# Mutational scan of a minibinder against a Penicillium DUF1993 protein

A phenylalanine near the C terminus of the target, a DUF1993 domain-containing protein from Penicillium, marked the largely helical site examined here. The binder was an 84-residue minibinder that met this site with its strands and loops.

Target: MDLPSYSIYDGTFHPAKVALISLNHLLMKAEGHVNAATLLTAKLYADSKPFKFHVHQAIQKAEEMLAKLTHRPSTIFDPMQSFFEMHSTSAQVLGGLNIANRSVVTERGEDTELGIWPNGLTVSNRVEFANGVSLPNIFYHLTMVFEILCKEGVPLDEEDFNDGFLFLHHHE

Starting binder: QAVFSRKAHRRGGGVDGVLVLDAESFDIDDFDPGEYLDSDDPDDIEILDADIHPDPQDPDKQLADIQVRFKGRLVVITVQANAQ

Predicted structure:
């Protein structure tokens, strides 16, 4: 039987891990660049948010998703000012995603909680929030990180953006 | 220190990263990432940092988030151990 199966865990935690692993790869590429320190404040265009803002937001949104799906308060991370802080904080959130109990996520991720979010968005459960809000925001910020690095001359291609998926599906 | 290990992969095309469960305690000086990462060359593996913090989901446990450079990549190995 070759029908794909969906699980709440595989539909939320797996994509978040993919995004953070890709982010780690992009951060290492950025650190290896000749002008690495200038990348932290680089922007895609005038009046846009800098690279470090997007790194912070990708990590923070992943933590918010993780915390919400595991029924705990989200940690609020301070803005990160260095690659070291970025790696350290990303590793913490990845650790949380790695340890999360699949049964807890599956059993309680669909618990109904109707709420009005700050932008007027109403969602019926935590999984709907993860898929409709968290994951799109995580990947938006990852994309901005990727594009800022490309603009600044870091040699990247589509495989670098998809690194987390390729890593998790390589047999190593 | 005793570290119990599980290879980092899942059936159906998911790999959850490297996760070590049920350790009684964690000691970075006794930790060997080569047990969890497939490499014949010790120069392929370098521990970059380890951060130990309470497990936010289990107050009796702690997590070590171990950043490893593995064949030019950053890999996070997560160790869950008793907080004792």
């Amino acid at each position: 039987m070759d029908l794909p199966s969906y699980s709440i865990y595989d539909g939320t935690f797996h994509p978040a891990k993919v995004a953070l692993i890709s982010l780690n790869h992009l951060l290492m590429k950025a650190e290896g660049h000749v002008n690495a320190a200038t990348l932290l404040t680089a922007k895609l265009y005038a009046d846009s948010k800098p690279f470090k803002f997007h790194v912070h937001q990708a990590i923070q949104k992943a933590e918010e998703m993780l915390a919400k799906l595991t029924h705990r308060p989200s940690t609020i991370f301070d803005p990160m000012q260095s690659f070291f802080e970025m790696h350290s904080t990303s590793a913490q959130v990845l650790g949380g995603l790695n340890i999360a109990n699949r049964s807890v996520v599956t059993e309680r991720g669909e618990d109904t909680e109707l709420g009005i979010w700050p932008n007027g968005l109403t969602v019926s459960n935590r999984v709907e929030f993860a898929n409709g809000v968290s994951l799109p925001n995580i990947f938006y910020h990852l994309t901005m990180v990727f594009e800022i690095l490309c603009k600044e001359g870091v040699p990247l291609d589509e495989e670098d953006f998809n690194d987390g998926f390729l890593f998790l599906h390589h047999h190593e | 220190q005793a570290v119990f290990s599980r290879k980092a992969h899942r059936r159906g095309g998911g790999v959850d990263g490297v996760l070590v469960l049920d350790a009684e305690s964690f000691d970075i000086d006794d930790f060997d990432p080569g047990e969890y990462l497939d490499s014949d060359d010790p120069d392929d593996i370098e521990i970059l940092d380890a951060d130990i913090h309470p497990d936010p989901q289990d107050p009796d446990k702690q997590l070590a988030d171990i950043q490893v450079r593995f064949k030019g990549r950053l890999v996070v190995i997560t160790v869950q151990a008793n907080a004792q």

That phenylalanine, target Phe167, lay against Arg73 and Val75 on the binder's fourth strand. Binder Arg73 and Asp16 formed salt bridges with target Asp163 and Lys17, respectively, and the second, third and fourth strands covered the target from Phe84 to Ile99.

Nothing was measured in the laboratory; structures and effects alike were computed. Each mutant of the binder was made from, and compared with, the current lead, meaning the best design up to that point.

## 1. Val15→Leu/Asp51→Asn

The predicted effect of Val15→Leu/Asp51→Asn was strongly positive, and this mutant became the current lead. In a binder loop, Val15 had only grazed target Leu168, whereas the longer leucine rested against target His169. On the second strand, position 51 lost its charge and traded a faint contact with target Gln92 for one with Ser88. Better packing or the loss of charge may have helped, but neither was tested alone.

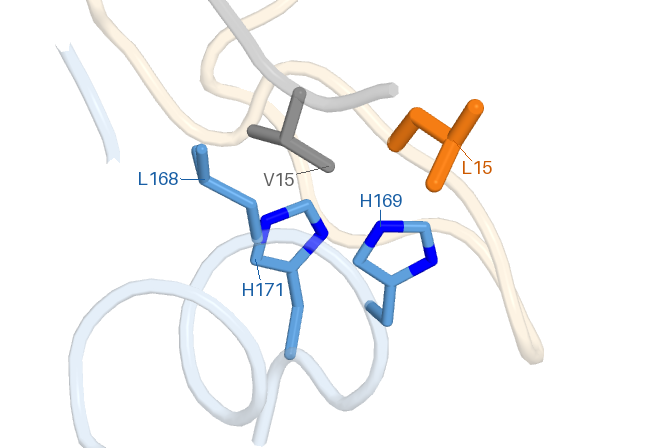
Val15→Leu near target Leu168, His169 and His171, with the old side chain gray, the new one orange and target residues blue. Only one of the repeated predictions is pictured each time, with dashes for its possible hydrogen bonds; the description keeps to bonds found in a majority of the models.

## 2. Val20→Glu/Gln67→Ser

Val20→Glu/Gln67→Ser had a strongly negative predicted effect. First-strand Val20 had leaned on target Asn98, but glutamate found no stable partner. Third-strand Gln67 had covered target His87 and Ala91, while the shorter serine scarcely reached Ala91. A new contact between binder Val18 and target Ile99 apparently did not compensate.

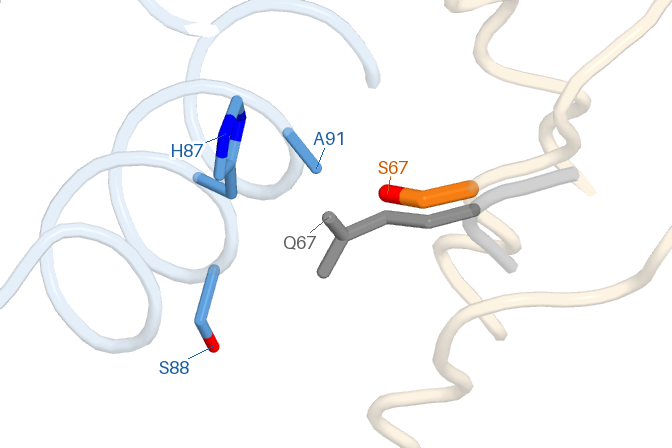
Gln67→Ser beside target His87, Ser88 and Ala91.

## 3. Asp65→Tyr/Val76→Glu

For Asp65→Tyr/Val76→Glu, the predicted effect was large and negative. Third-strand Asp65 had rested on target Ala91 and Gln92, and fourth-strand Val76 on target Ala91 and Leu94. The mutant could not be placed reliably. A charge against that nonpolar patch was a plausible cause, as was the bulk of tyrosine.

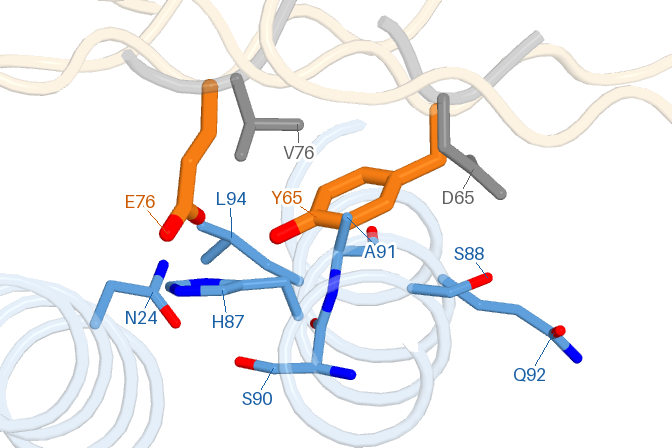
Asp65→Tyr/Val76→Glu laid onto the earlier pose, near target Ala91, Gln92 and Leu94.

## 4. Asp65→Thr/Gln67→Phe

Asp65→Thr/Gln67→Phe gave a sharply negative predicted effect. Both original third-strand residues had touched target Ala91, and no dependable binding arrangement emerged without them. Branched threonine or the rigid ring may have fitted poorly against the helix.

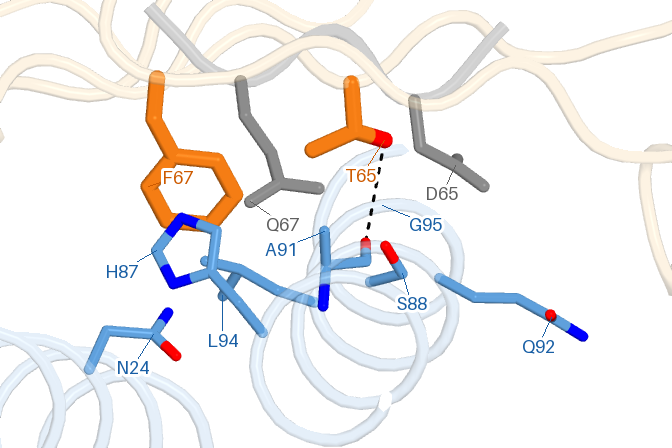
Asp65→Thr/Gln67→Phe facing target His87, Ala91 and Gln92.

## 5. Gln67→Ser/Arg73→Trp

With Gln67→Ser/Arg73→Trp, the predicted effect was strongly negative. The binder's placement became uncertain. Tryptophan could not supply the charge that had paired binder Arg73 with target Asp163, and serine again shortened the side chain facing target His87, so either mutation could have contributed.

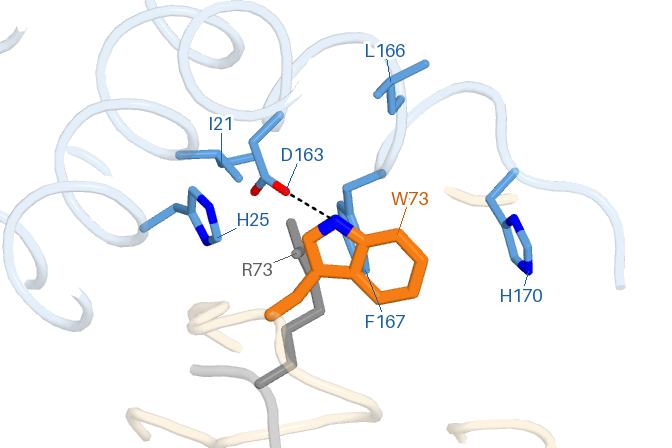
Arg73→Trp near target Ile21, His25, Asp163 and Phe167.

## 6. Gly17→Glu/Asp49→Met

A large negative effect was predicted for Gly17→Glu/Asp49→Met. Loop residue Gly17 had skimmed target Phe167, Leu168 and His171, and second-strand Asp49 had lain against target Phe84. The new complex was too uncertain to interpret, although the loop may have needed glycine's small size or flexibility.

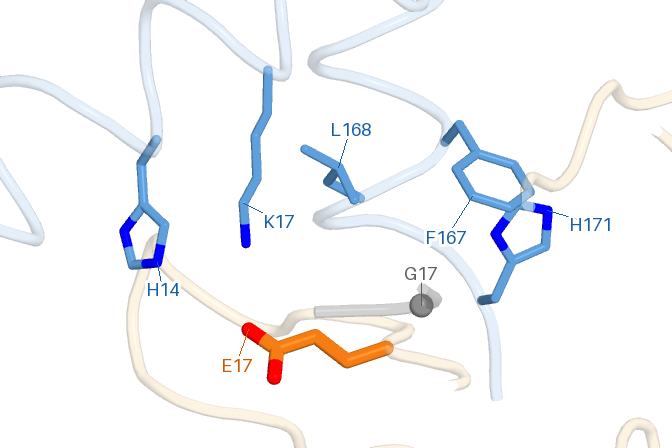
Gly17→Glu among target Lys17, Phe167, Leu168 and His171.

## 7. Val18→Asn/Pro56→Glu

The predicted effect of Val18→Asn/Pro56→Glu was heavily negative. These loop residues had contacted target Asn98 and Arg72, respectively. Glutamate might have been expected to pair with that arginine, yet no credible complex resulted. Losing valine's nonpolar surface or proline's rigidity may have mattered more.

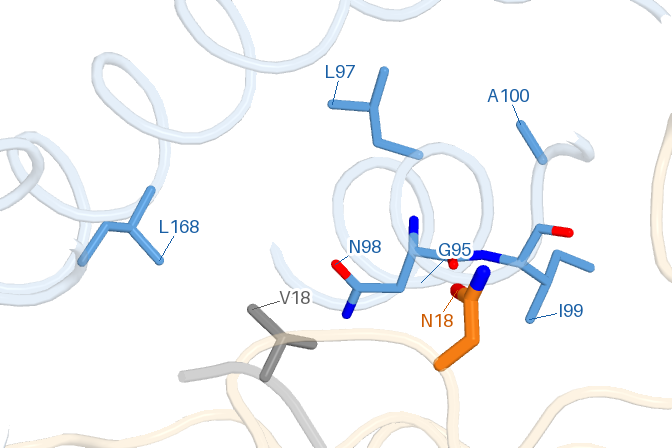
Val18→Asn laid onto the earlier pose, near target Asn98, Ile99 and Leu168.

## 8. Arg73→Met

On its own, Arg73→Met produced a strongly negative predicted effect. Methionine kept a long, flexible chain suited to target Phe167 but could not form the salt bridge to target Asp163, and the binder no longer settled convincingly. This suggested that arginine's charged tip was important.

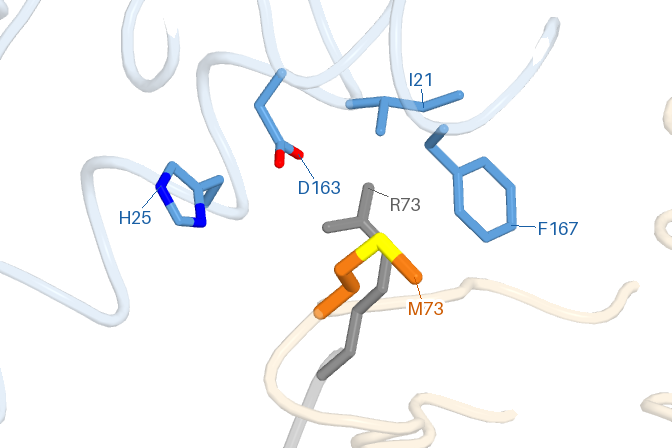
Arg73→Met beside target Asp163 and Phe167.

## 9. Gly17→Glu/Gln67→Ile

Gly17→Glu/Gln67→Ile was predicted to have a large negative effect. No trustworthy contacts could be read from the mutant. Glutamate again replaced the glycine near target Phe167, while branched, nonpolar isoleucine replaced the glutamine over target His87 and Ala91. Their separate costs remained unknown.

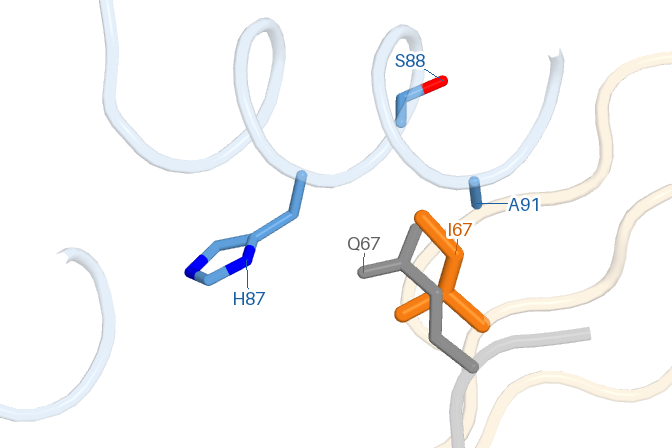
Gln67→Ile opposite target His87, Ser88 and Ala91.

## 10. Arg10→His/His53→Ser

For Arg10→His/His53→Ser, the predicted effect was strongly negative. Loop residue Arg10 had made no lasting target contact, whereas second-strand His53 had rested on target Gln92. Removing that ring was the more direct explanation, but the mutant's docking was too doubtful to confirm it.

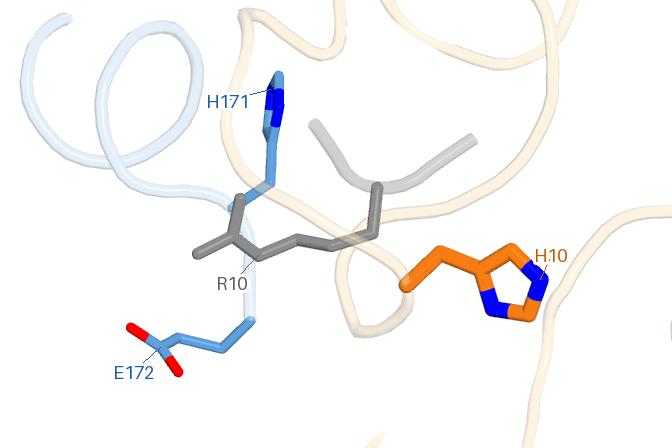
Arg10→His laid onto the earlier pose, near target His171 and Glu172.

## 11. Asn51→Ser

Asn51→Ser had a negative predicted effect. Both side chains only brushed target Ser88, and the binder shifted on the target. The contacts did not explain the decline.

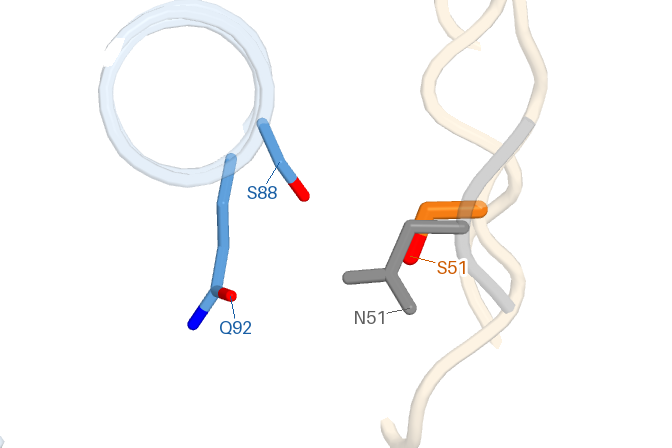
Asn51→Ser near target Ser88 and Gln92.

## 12. Arg10→Gln/His53→Phe

A sharply negative predicted effect followed Arg10→Gln/His53→Phe. Phenylalanine kept a ring at the position facing target Gln92, yet the binder lacked a reliable placement. Histidine's polarity may have mattered, or binder Arg10 may have acted indirectly, since these positions were only ever changed together.

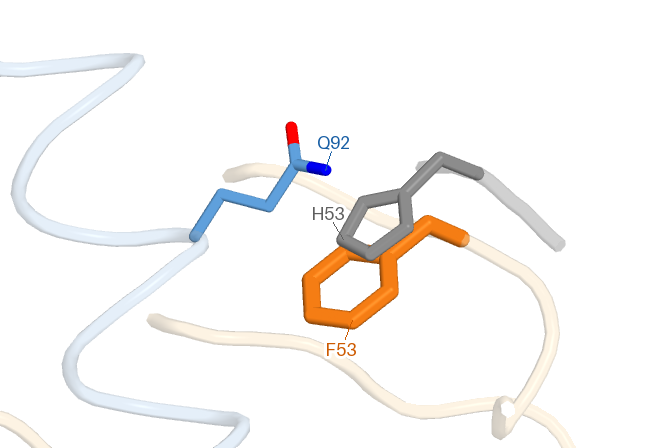
His53→Phe beside target Gln92.

## 13. Val76→Trp

The single mutation Val76→Trp had a large negative predicted effect. Valine had fitted against target Ala91 and Leu94, and tryptophan left the complex poorly defined. Together with the earlier glutamate mutant, this suggested a spot suited to a compact nonpolar side chain.

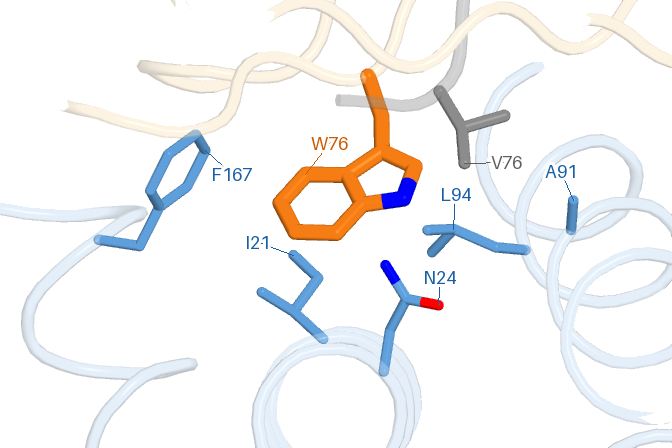
Val76→Trp among target Asn24, Ala91, Leu94 and Phe167.

## 14. Asp49→Phe

The predicted effect of Asp49→Phe was positive, and the mutation joined the current lead. Aspartate had touched only target Phe84, while phenylalanine also reached target His87, Ser88 and Ala91. Binder Gln67 gave up its own contact with that alanine. An aromatic ring probably covered this partly aromatic surface better than a short carboxylate. Methionine had been tried here only alongside Gly17→Glu, so that mutant had not shown a need for aspartate.

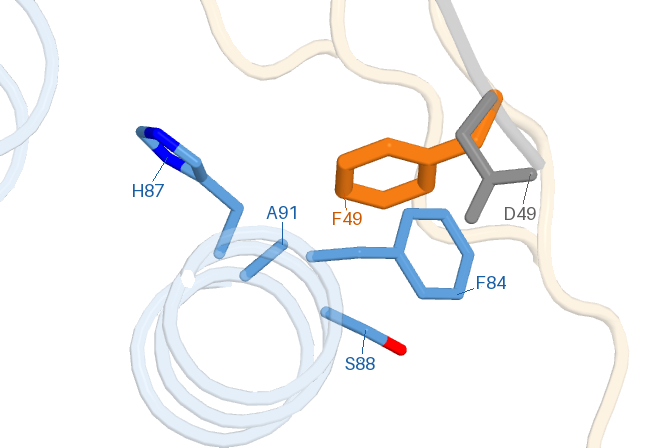
Asp49→Phe with target Phe84, His87, Ser88 and Ala91.

## 15. Arg11→Leu/Asp65→Leu

Arg11→Leu/Asp65→Leu carried a strongly negative predicted effect. Loop residue Arg11 had lightly touched target Ile99, and Asp65 had lain on target Ala91 and Gln92. With both charges gone, no convincing arrangement remained. Every replacement of binder Asp65 fared badly, though always with a second mutation present.

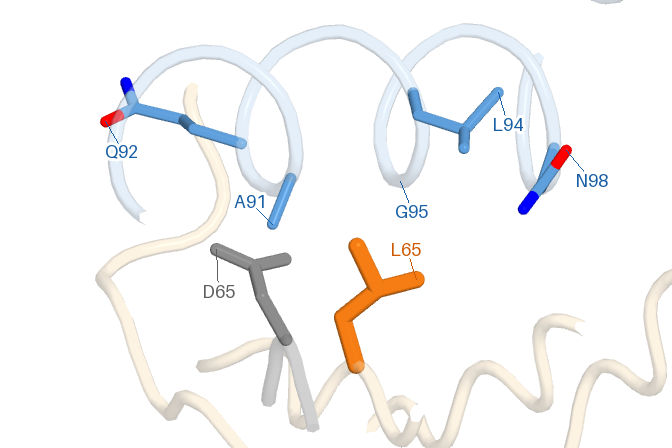
Asp65→Leu near target Ala91, Gln92 and Gly95.

## 16. Leu63→Asn/Leu74→Tyr

Leu63→Asn/Leu74→Tyr gave a positive predicted effect, and both mutations entered the current lead. On the fourth strand, tyrosine kept leucine's contacts with target Asn24 and Met28, added target His87 and hydrogen-bonded to target Glu31. Third-strand position 63 stayed against target Ile99. The binder also shifted, its Gln67 gaining a hydrogen bond to target Asn24 and its Gln80 meeting target Ile99. Tyrosine's ring and hydroxyl plausibly suited this mixed surface, but its contribution was not isolated.

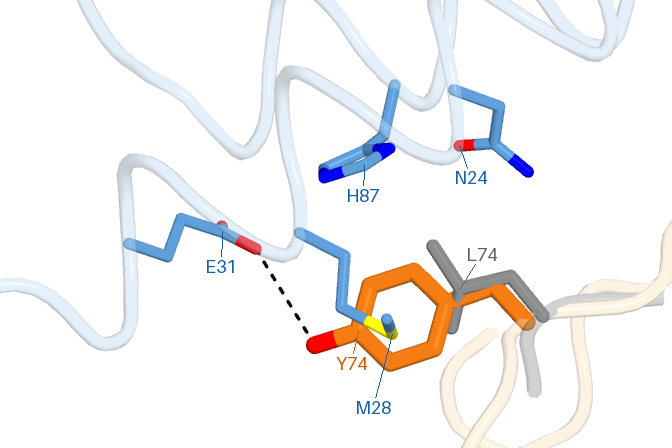
Leu74→Tyr with target Asn24, Met28, Glu31 and His87.

## 17. Asp22→Pro/Arg73→Glu

With Asp22→Pro/Arg73→Glu, the predicted effect was large and negative. Binder Glu73 hydrogen-bonded to target His25 but put a like charge beside target Asp163, in place of arginine's salt bridge and its packing on target Phe167. First-strand position 22 lost a marginal contact with target Arg102, and the binder moved, bringing its Leu15 onto target Phe167. The lost charge pairing was the likely cause, consistent with the methionine and tryptophan mutants at position 73.

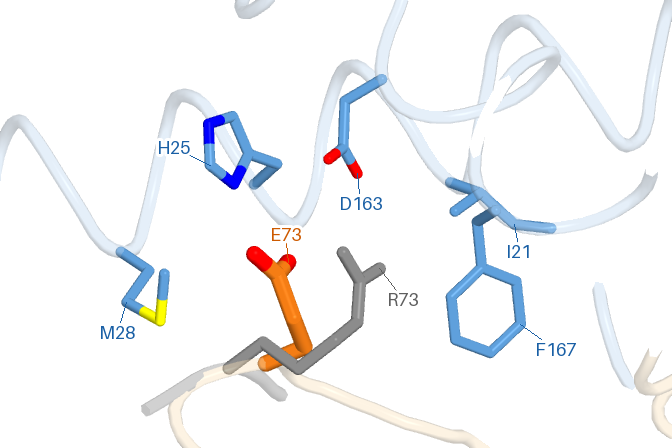
Arg73→Glu near target His25, Asp163 and Phe167.

## 18. Gly12→Ser/Ser25→Thr

The predicted effect of Gly12→Ser/Ser25→Thr was essentially neutral, so the current lead was retained. Both loop positions were peripheral: binder Ser12 just reached target Glu172, and position 25 had no persistent target contact before or after.

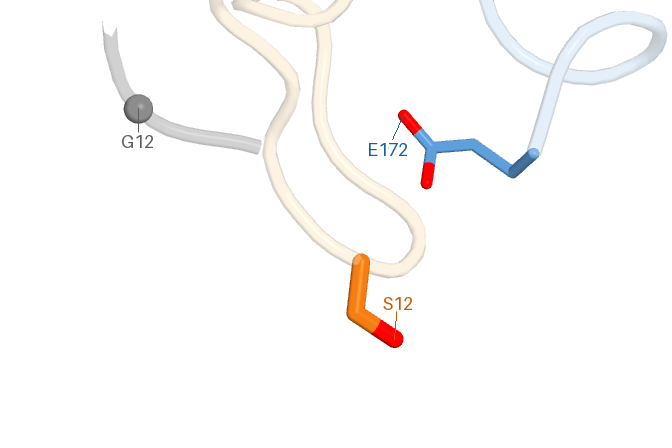
Gly12→Ser near target Glu172, with the old binder laid onto the new pose.

## The final design and what the target favored

The best design was mutant 16, which carried Val15→Leu/Asp49→Phe/Asp51→Asn/Leu63→Asn/Leu74→Tyr. Relative to the start, the combined predicted effect was strongly positive, and the interface was modelled with confidence.

Final binder: QAVFSRKAHRRGGGLDGVLVLDAESFDIDDFDPGEYLDSDDPDDIEILFANIHPDPQDPDKQNADIQVRFKGRYVVITVQANAQ

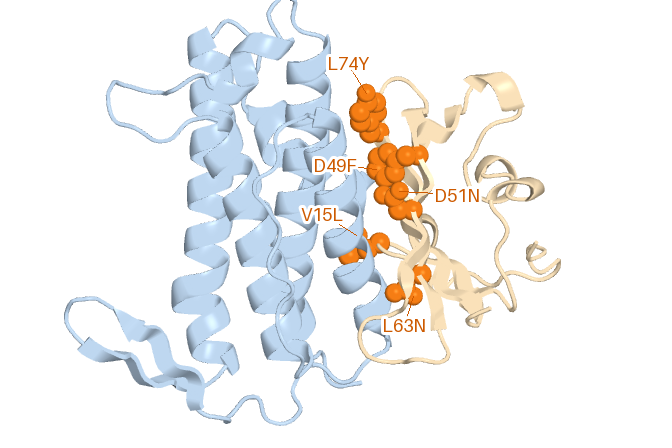
The final complex, with the target pale blue, the binder pale orange and side chains that differ from the start as orange spheres.

The predictions favored an interface built on the binder's fourth strand. Position 73 called for a long, positively charged side chain against target Asp163 and Phe167, and position 76 for a compact nonpolar one against target Ala91 and Leu94. Binder Val75 also lay on target Phe167, and binder Thr78 hydrogen-bonded to target Asn98, although neither was varied.

On the second strand, the predictions preferred an aromatic ring at position 49, spanning target Phe84 to Ala91. Asparagine outperformed serine at 51 and hydrogen-bonded to target Ser88 in the final model. Paired mutations gave less direct support for leucine at 15, against target His169, and tyrosine at 74, within reach of target Glu31.

The clearest changes to avoid were removing or reversing the charge at binder position 73 and adding a bulky ring at 76. The predictions also disfavored every mutant that replaced binder Gly17, His53, Asp65 or Gln67, although none of these was changed alone.